# Side-chain replacements in a minibinder against a PqqD family protein

The target was a PqqD family protein from Xanthomonadaceae.

Target sequence: MTVTTQSVTLASKVVASDDVLMQAVGDEVVLLDLASERYFGLDPVGTRIWELLPEREDLAAIHLALCDEFAAEPSRIEQDLLSLVQTLSEAGLVKVA

Starting binder sequence: SLRERFGRRNGYGGGLYEFAPEAPREVLRDNYEMFKRLLRESEKISERRKARLRRLADAALRLVDAARTPEEKERARRRIWRLADAIKRALR

This is the structural model for those sequences.
Amino acid sequence: MTVTTQSVTLASKVVASDDVLMQAVGDEVVLLDLASERYFGLDPVGTRIWELLPEREDLAAIHLALCDEFAAEPSRIEQDLLSLVQTLSEAGLVKVA
Amino acid sequence: SLRERFGRRNGYGGGLYEFAPEAPREVLRDNYEMFKRLLRESEKISERRKARLRRLADAALRLVDAARTPEEKERARRRIWRLADAIKRALR
């Protein structure tokens, strides 16, 4: 049985797919994926993570920024960050290196 | 929130949700308003091209507002995607 071997870590570098347009709606965003003709939404925390993708070198830097902005436990922030990036990658909305 | 009002068929966790293929008119209207904002704020697109793209956006919105049958709604959705692609190319 083949098991997926790619995993997202704090060392991962993440960029938005070239085919995605972002639209801000209040404190959330809508993502329009031109490649698949699907569109998605992100809640406020996911929106902040999306905004940080072009601003930081890797997920460790994003994690640090999120810890500065949110009062939640750093390990929970890490868990939520990695989970969201994994989900975005599975949806084809980001590229993970 | 958009998630609470429109999120359906969401197999994605962690704050990501997918809109249904027959997205509610509110989401389509929000997409249309986004396109108008991108056009207004761009310095890369000539005023002549902006005017043409705005006319296409107005036509797309009219299709959204008028659509009643599933086929009409799908035509409106395809028009929105073609407009999005045209704007992305213009911003390149």

Every structure and binding effect described here was predicted by computation, and none was measured.

## The binder's loop and helices 2 and 4

The first variant applied G15L/R37L to the starting design, which served as the reference. The binder's Gly15, in a loop, made a backbone hydrogen bond with target Asp43, while Arg37 in helix 2 grazed target Gln23. There was reason to expect that G15L/R37L weakened binding. No reliable bound arrangement emerged. Glycine allows backbone shapes that leucine disfavors, so the loop may have been strained, but neither replacement was tested alone.

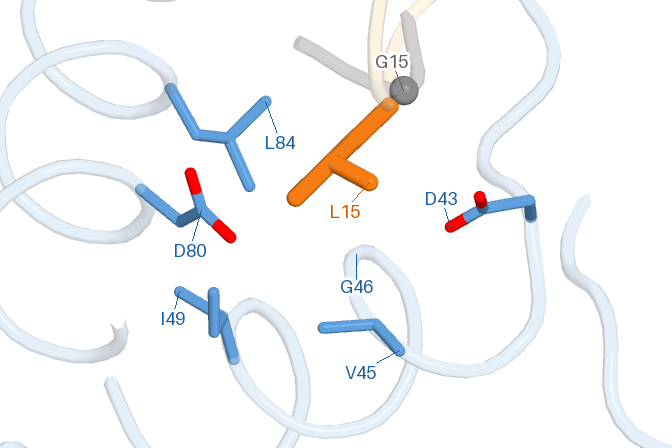
G15L near target Asp43, Val45, Ile49 and Leu84, with the old residue gray, the new one orange and the target's residues blue. Each close-up shows one of several predicted models, with close polar atoms joined by dashes; the text goes by what most predictions agree on, which may be fewer bonds.

M34I/K88V altered Met34 in helix 2, which rested against target Gln23, and Lys88 in helix 4, which touched target Leu34 and hydrogen-bonded to the backbone of target Asp18. This variant was predicted to bind worse than the reference, and its position on the target was uncertain. Both new side chains have less reach, and valine's cannot donate a hydrogen bond, so either could have been responsible.

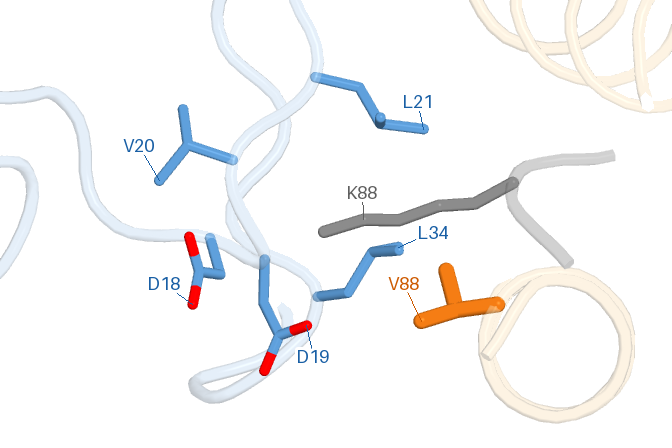
K88V beside target Asp18, Leu21 and Leu34.

F19R changed the loop's Phe19, which lay against target Val30, Tyr39, Phe40 and Gly41 and shared a backbone hydrogen bond with that tyrosine. With F19R, the binder's predicted hold loosened. The complex could not be modelled with confidence, but a charge plausibly fitted poorly on this largely nonpolar patch.

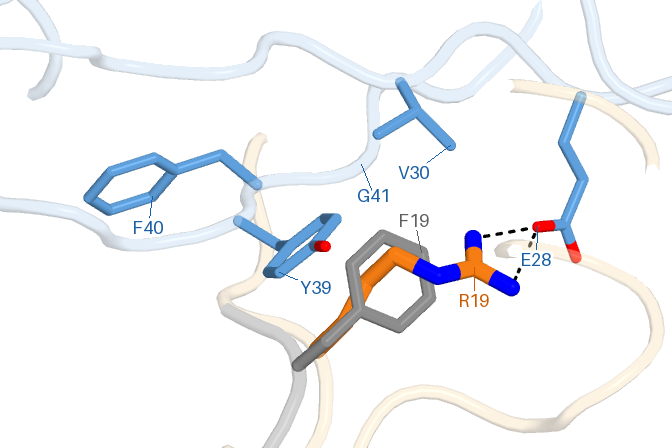
F19R with target Glu28, Val30, Tyr39, Phe40 and Gly41.

F19D put a short acidic group in place of the same ring, beside target Val30 and Phe40. There was reason to expect weaker binding than the reference offered, and no dependable placement was found. Since both charges fared poorly, the likely problem was the loss of nonpolar packing, together with the cost of taking a charge out of water.

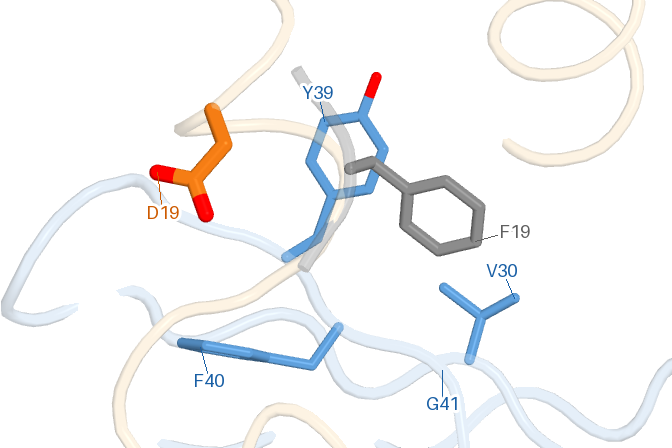
F19D laid onto the reference's pose, beside target Val30, Tyr39, Phe40 and Gly41.

A23L enlarged Ala23 in helix 2, which touched target Tyr39. The A23L variant was computed to bind about as well as the reference and was not kept. Leucine met the same tyrosine and found no other partner, suggesting that there was room for bulk here but little to gain from it.

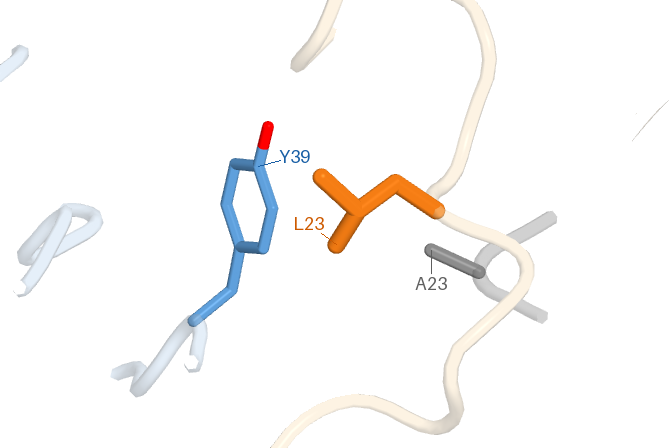
A23L next to target Tyr39.

F19M exchanged the loop's aromatic ring, which covered target Val30 and Tyr39 through Gly41, for a flexible side chain. The modelled hold was essentially unchanged, and the reference kept Phe19. Methionine preserved the backbone bond and the packing against target Val30, Tyr39 and Phe40, though not Gly41. Set beside arginine and aspartate, it suggested that nonpolar character mattered more than the ring itself.

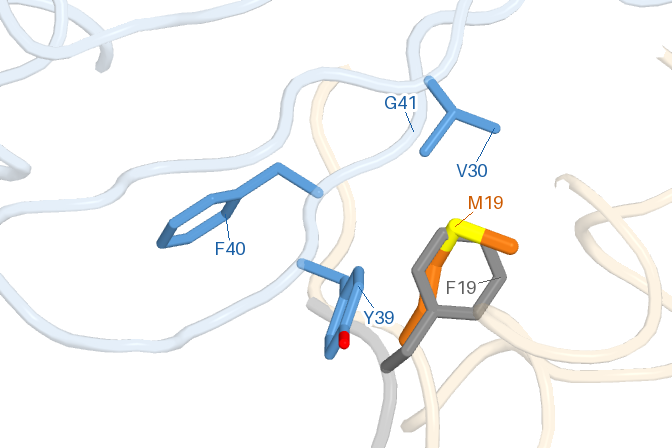
F19M with target Val30, Tyr39, Phe40 and Gly41.

## Near target Glu28 and Arg38

S1M replaced the binder's first residue, a serine that only brushed target Glu28. The calculations gave reason to expect weaker binding. They offered no trustworthy structure for the complex, and the serine's marginal contact did not explain the result.

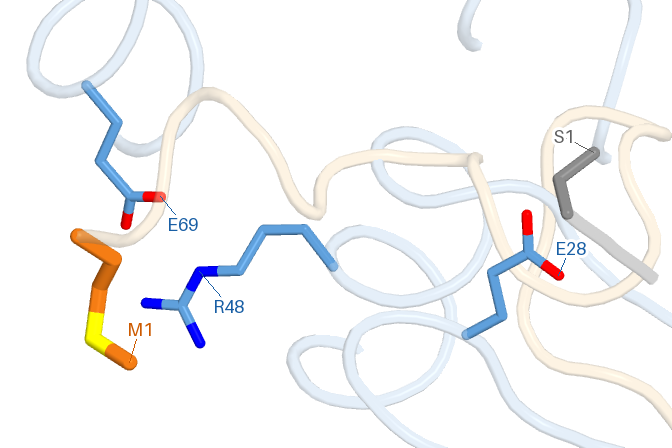
S1M laid onto the reference's pose, with target Glu28, Arg48 and Glu69.

E18K reversed the charge of the loop's Glu18, which formed a salt bridge with target Arg38 and leaned on target Phe40. The E18K variant was predicted to bind worse than the reference. Its contacts could not be assigned reliably, but lysine would presumably have turned attraction to the arginine into repulsion.

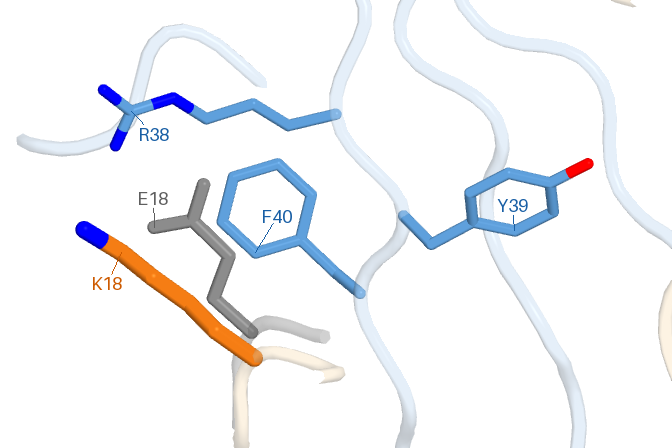
E18K beside target Arg38, Tyr39 and Phe40.

E18I substituted a nonpolar side chain for that same partner of target Arg38 and Phe40. With E18I, the computed hold loosened, again without a convincing bound arrangement. Isoleucine would not repel arginine, so the lost salt bridge was the simplest explanation covering both replacements.

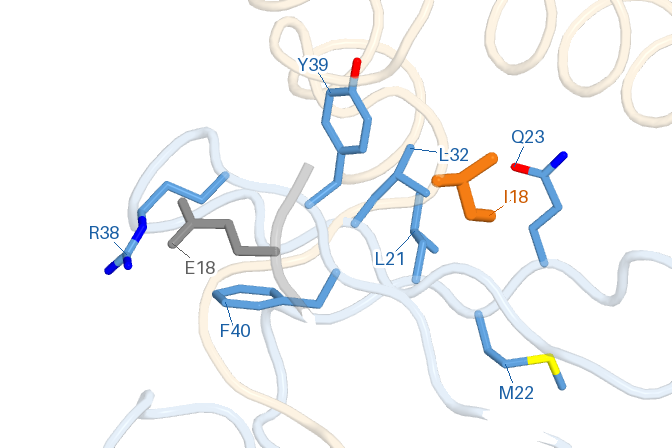
E18I laid onto the reference's pose, with target residues including Leu32, Arg38, Tyr39 and Phe40.

## Helix 4 opposite target Leu34 and Glu37

D85K reversed the charge of Asp85 in helix 4, which made only glancing contact with target Leu34. There was reason to expect that D85K made binding far stronger, and this variant became the reference. Lys85 packed against target Leu34 and Glu37 and formed a salt bridge with the latter. Lysine probably suited the site because its hydrocarbon stem could cover the leucine while its tip offered a positive charge where two acids had been neighbors. Elsewhere, binder Leu2 and Phe6 gained contact with target Val30, while binder Leu2 and Lys88 lost hydrogen bonds.

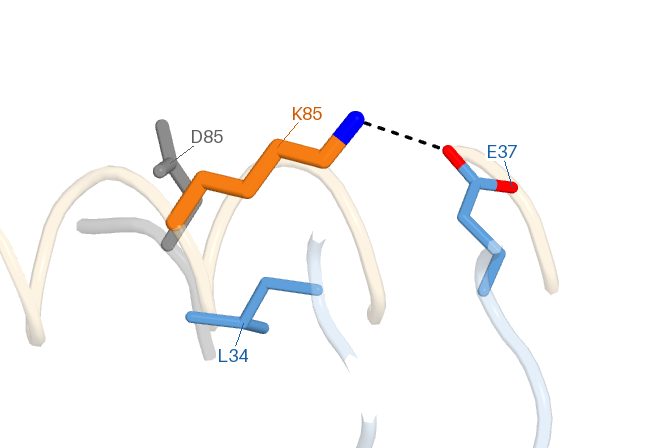
D85K with target Leu34 and Glu37.

W81I shrank Trp81, a helical turn away, whose rings spread over target Leu32, Leu34, Glu37, Arg38 and Tyr39. The W81I variant was predicted to bind about as well and was not carried forward. Isoleucine still reached target Leu32, Glu37 and Tyr39. Among other shifts, binder Leu28 met target Tyr39, and binder Arg77 and Lys88 gained hydrogen bonds to the target's backbone, which may have offset the lost packing.

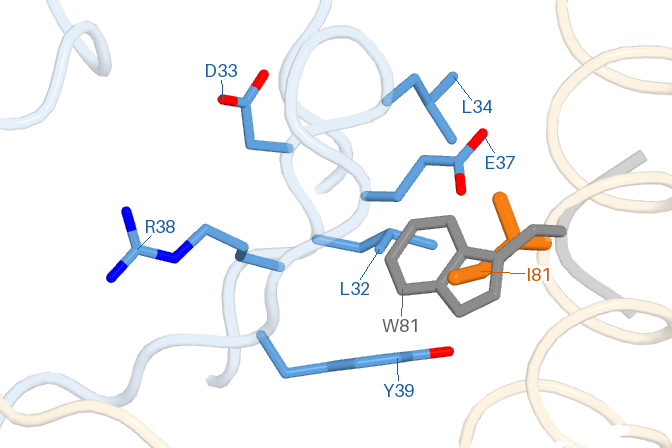
W81I among target Leu32, Leu34, Glu37, Arg38 and Tyr39.

## The helices facing target Tyr39, Gln23 and Asp18

P24E replaced Pro24, which sat near the start of helix 2 and had no consistent contact with the target. With P24E, the predicted hold loosened, and the reference stood. The glutamate only skimmed target Tyr39, binder Ala23 lost contact with that ring, and binder Leu2 and Phe6 left target Val30. Removing a rigid proline may have shifted the helix without supplying a useful interaction in this setting.

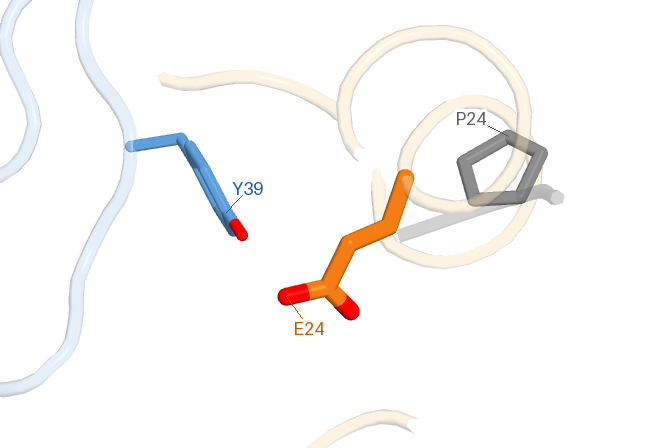
P24E near target Tyr39.

D30I/N31I changed adjacent polar residues in helix 2. In the reference, binder Asp30 hydrogen-bonded through its backbone to target Gln23, and binder Asn31 hydrogen-bonded to target Gln23 and Tyr39 while resting on the tyrosine. The pair was expected to strengthen binding, and it joined D85K in the reference. Ile30 lay against target Gln23, Val25 and Val30, and Ile31 against target Leu32 and Tyr39. Binder Met34 and Arg37 also reached target Met22, although helix 1 lost some packing. These target strands present much nonpolar surface, and covering it probably outweighed the lost hydrogen bonds, though the share of each isoleucine remained unknown.

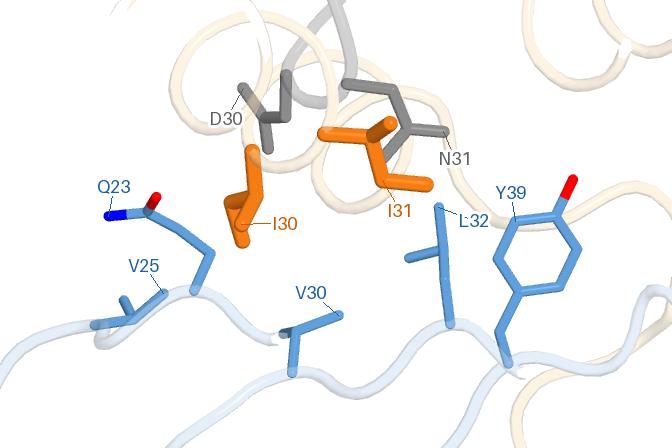
D30I/N31I with target Gln23, Val25, Val30, Leu32 and Tyr39.

K88H altered Lys88 in helix 4, which now touched target Leu34 and engaged target Asp18 through packing, a salt bridge and a hydrogen bond to its backbone. The K88H variant was modelled as binding about equally well, so lysine stayed. Histidine lost the salt bridge but kept the hydrogen bond and packed against target Leu21 and Leu34, apparently an even trade.

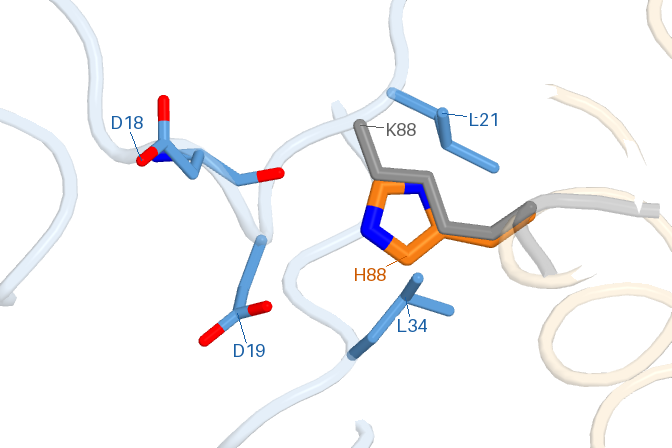
K88H beside target Asp18, Asp19, Leu21 and Leu34.

E33K reversed the charge of Glu33 in helix 2, which scarcely reached target Gln23. With E33K, the computed hold stayed about the same, and the replacement was not retained. Lysine made equally faint contact with the glutamine, so the position probably lay too far to the side for its charge to matter.

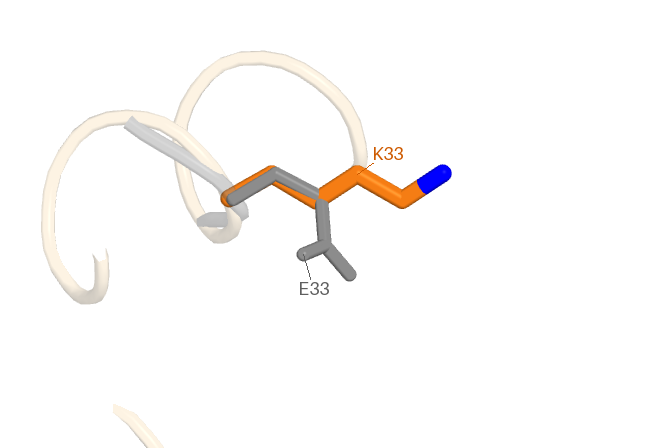
E33K, with no target residue close enough to be drawn.

P24E was then applied to the reference carrying Ile30 and Ile31, in which Pro24 still lacked a steady target partner. This time there was reason to expect stronger binding, and the variant became the reference. Glu24 hydrogen-bonded to target Tyr39, and binder Val27 settled against that ring. Binder Ala23 and Leu28 lost their packing on it, and binder Phe19 lost its backbone bond to the same residue. The isoleucines may have repositioned helix 2, or removing Asn31 may have freed the tyrosine for a new partner. In either case, the same replacement had opposite predicted effects in two backgrounds.

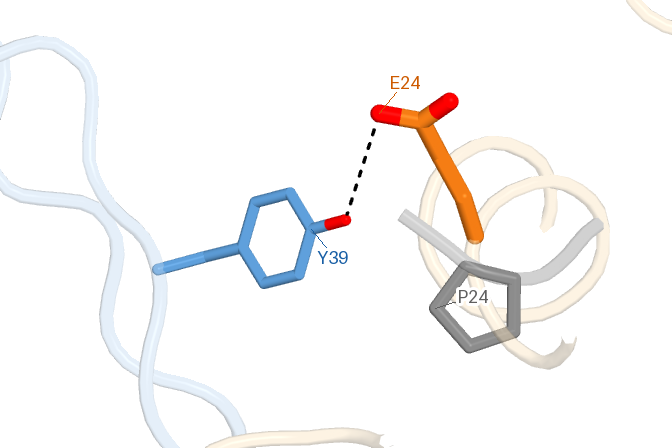
P24E and target Tyr39.

M34Q/A84T changed Met34 in helix 2, by now nestled among target Leu21, Met22, Gln23 and Leu32, and Ala84 in helix 4, which lightly touched target Leu21, Leu32 and Leu34. This variant was predicted to bind far worse and was dropped. Gln34 hydrogen-bonded to the backbone of target Ala24 in place of the methionine's packing, and Thr84 pressed against target Leu34. Despite some new contacts elsewhere, binder Glu24 and Val27 lost target Tyr39, and binder Ile30 lost target Gln23. A polar amide may have been unsuited to the nonpolar patch, or threonine may have crowded the interface; the paired change could not distinguish these causes.

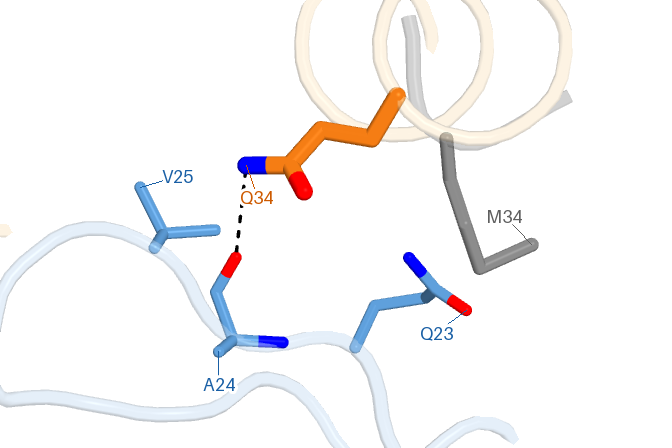
M34Q, with the reference binder laid onto the new pose, near target Gln23, Ala24 and Val25.

## The interface as a whole

The best design overall carried P24E/D30I/N31I/D85K and was predicted to bind far better than the start.

Final binder sequence: SLRERFGRRNGYGGGLYEFAPEAEREVLRIIYEMFKRLLRESEKISERRKARLRRLADAALRLVDAARTPEEKERARRRIWRLAKAIKRALR

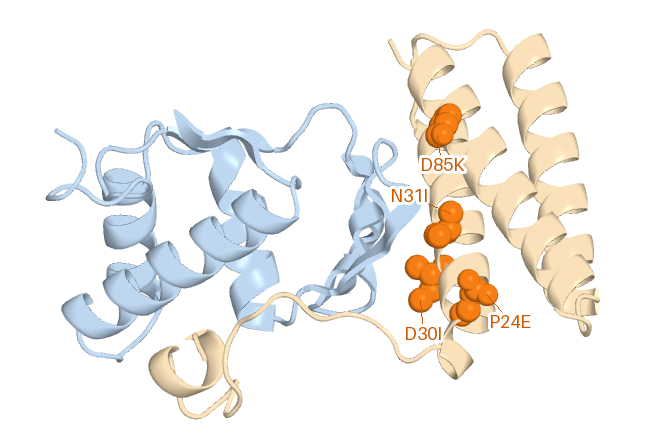
The final complex, with the target pale blue, the binder pale orange and the side chains that differ from the start as orange spheres.

The predictions favored a binder that covered the target's nonpolar strand surface and supplied matching polar partners around it. In the final loop, Gly15 and Tyr17 made backbone bonds with target Asp43 and Gly41, and Leu16 sat among target Phe40, Leu42, Thr87, Leu88 and Leu93, although binder positions 16 and 17 were never varied. Position 18 did best with glutamate opposite target Arg38, and position 19 with a sizable nonpolar side chain, either phenylalanine or methionine.

On the binder's helices, the predictions favored the isoleucine pair at 30 and 31, facing target Val25, Val30 and Leu32, and especially lysine at 85, facing target Glu37. Glutamate at 24 helped only once those isoleucines were present. Binder Met34 appeared worth keeping, although it was replaced only alongside other residues. Position 81 accepted tryptophan or isoleucine for packing, position 88 accepted lysine or histidine as a hydrogen-bond donor, and the replacements at 23 and 33 made little difference.

The predictions argued against a charge at binder position 19, loss of the acid at 18, aspartate at 85 and, for no evident reason, methionine at 1. They also disfavored G15L/R37L, M34I/K88V and, most strongly, M34Q/A84T.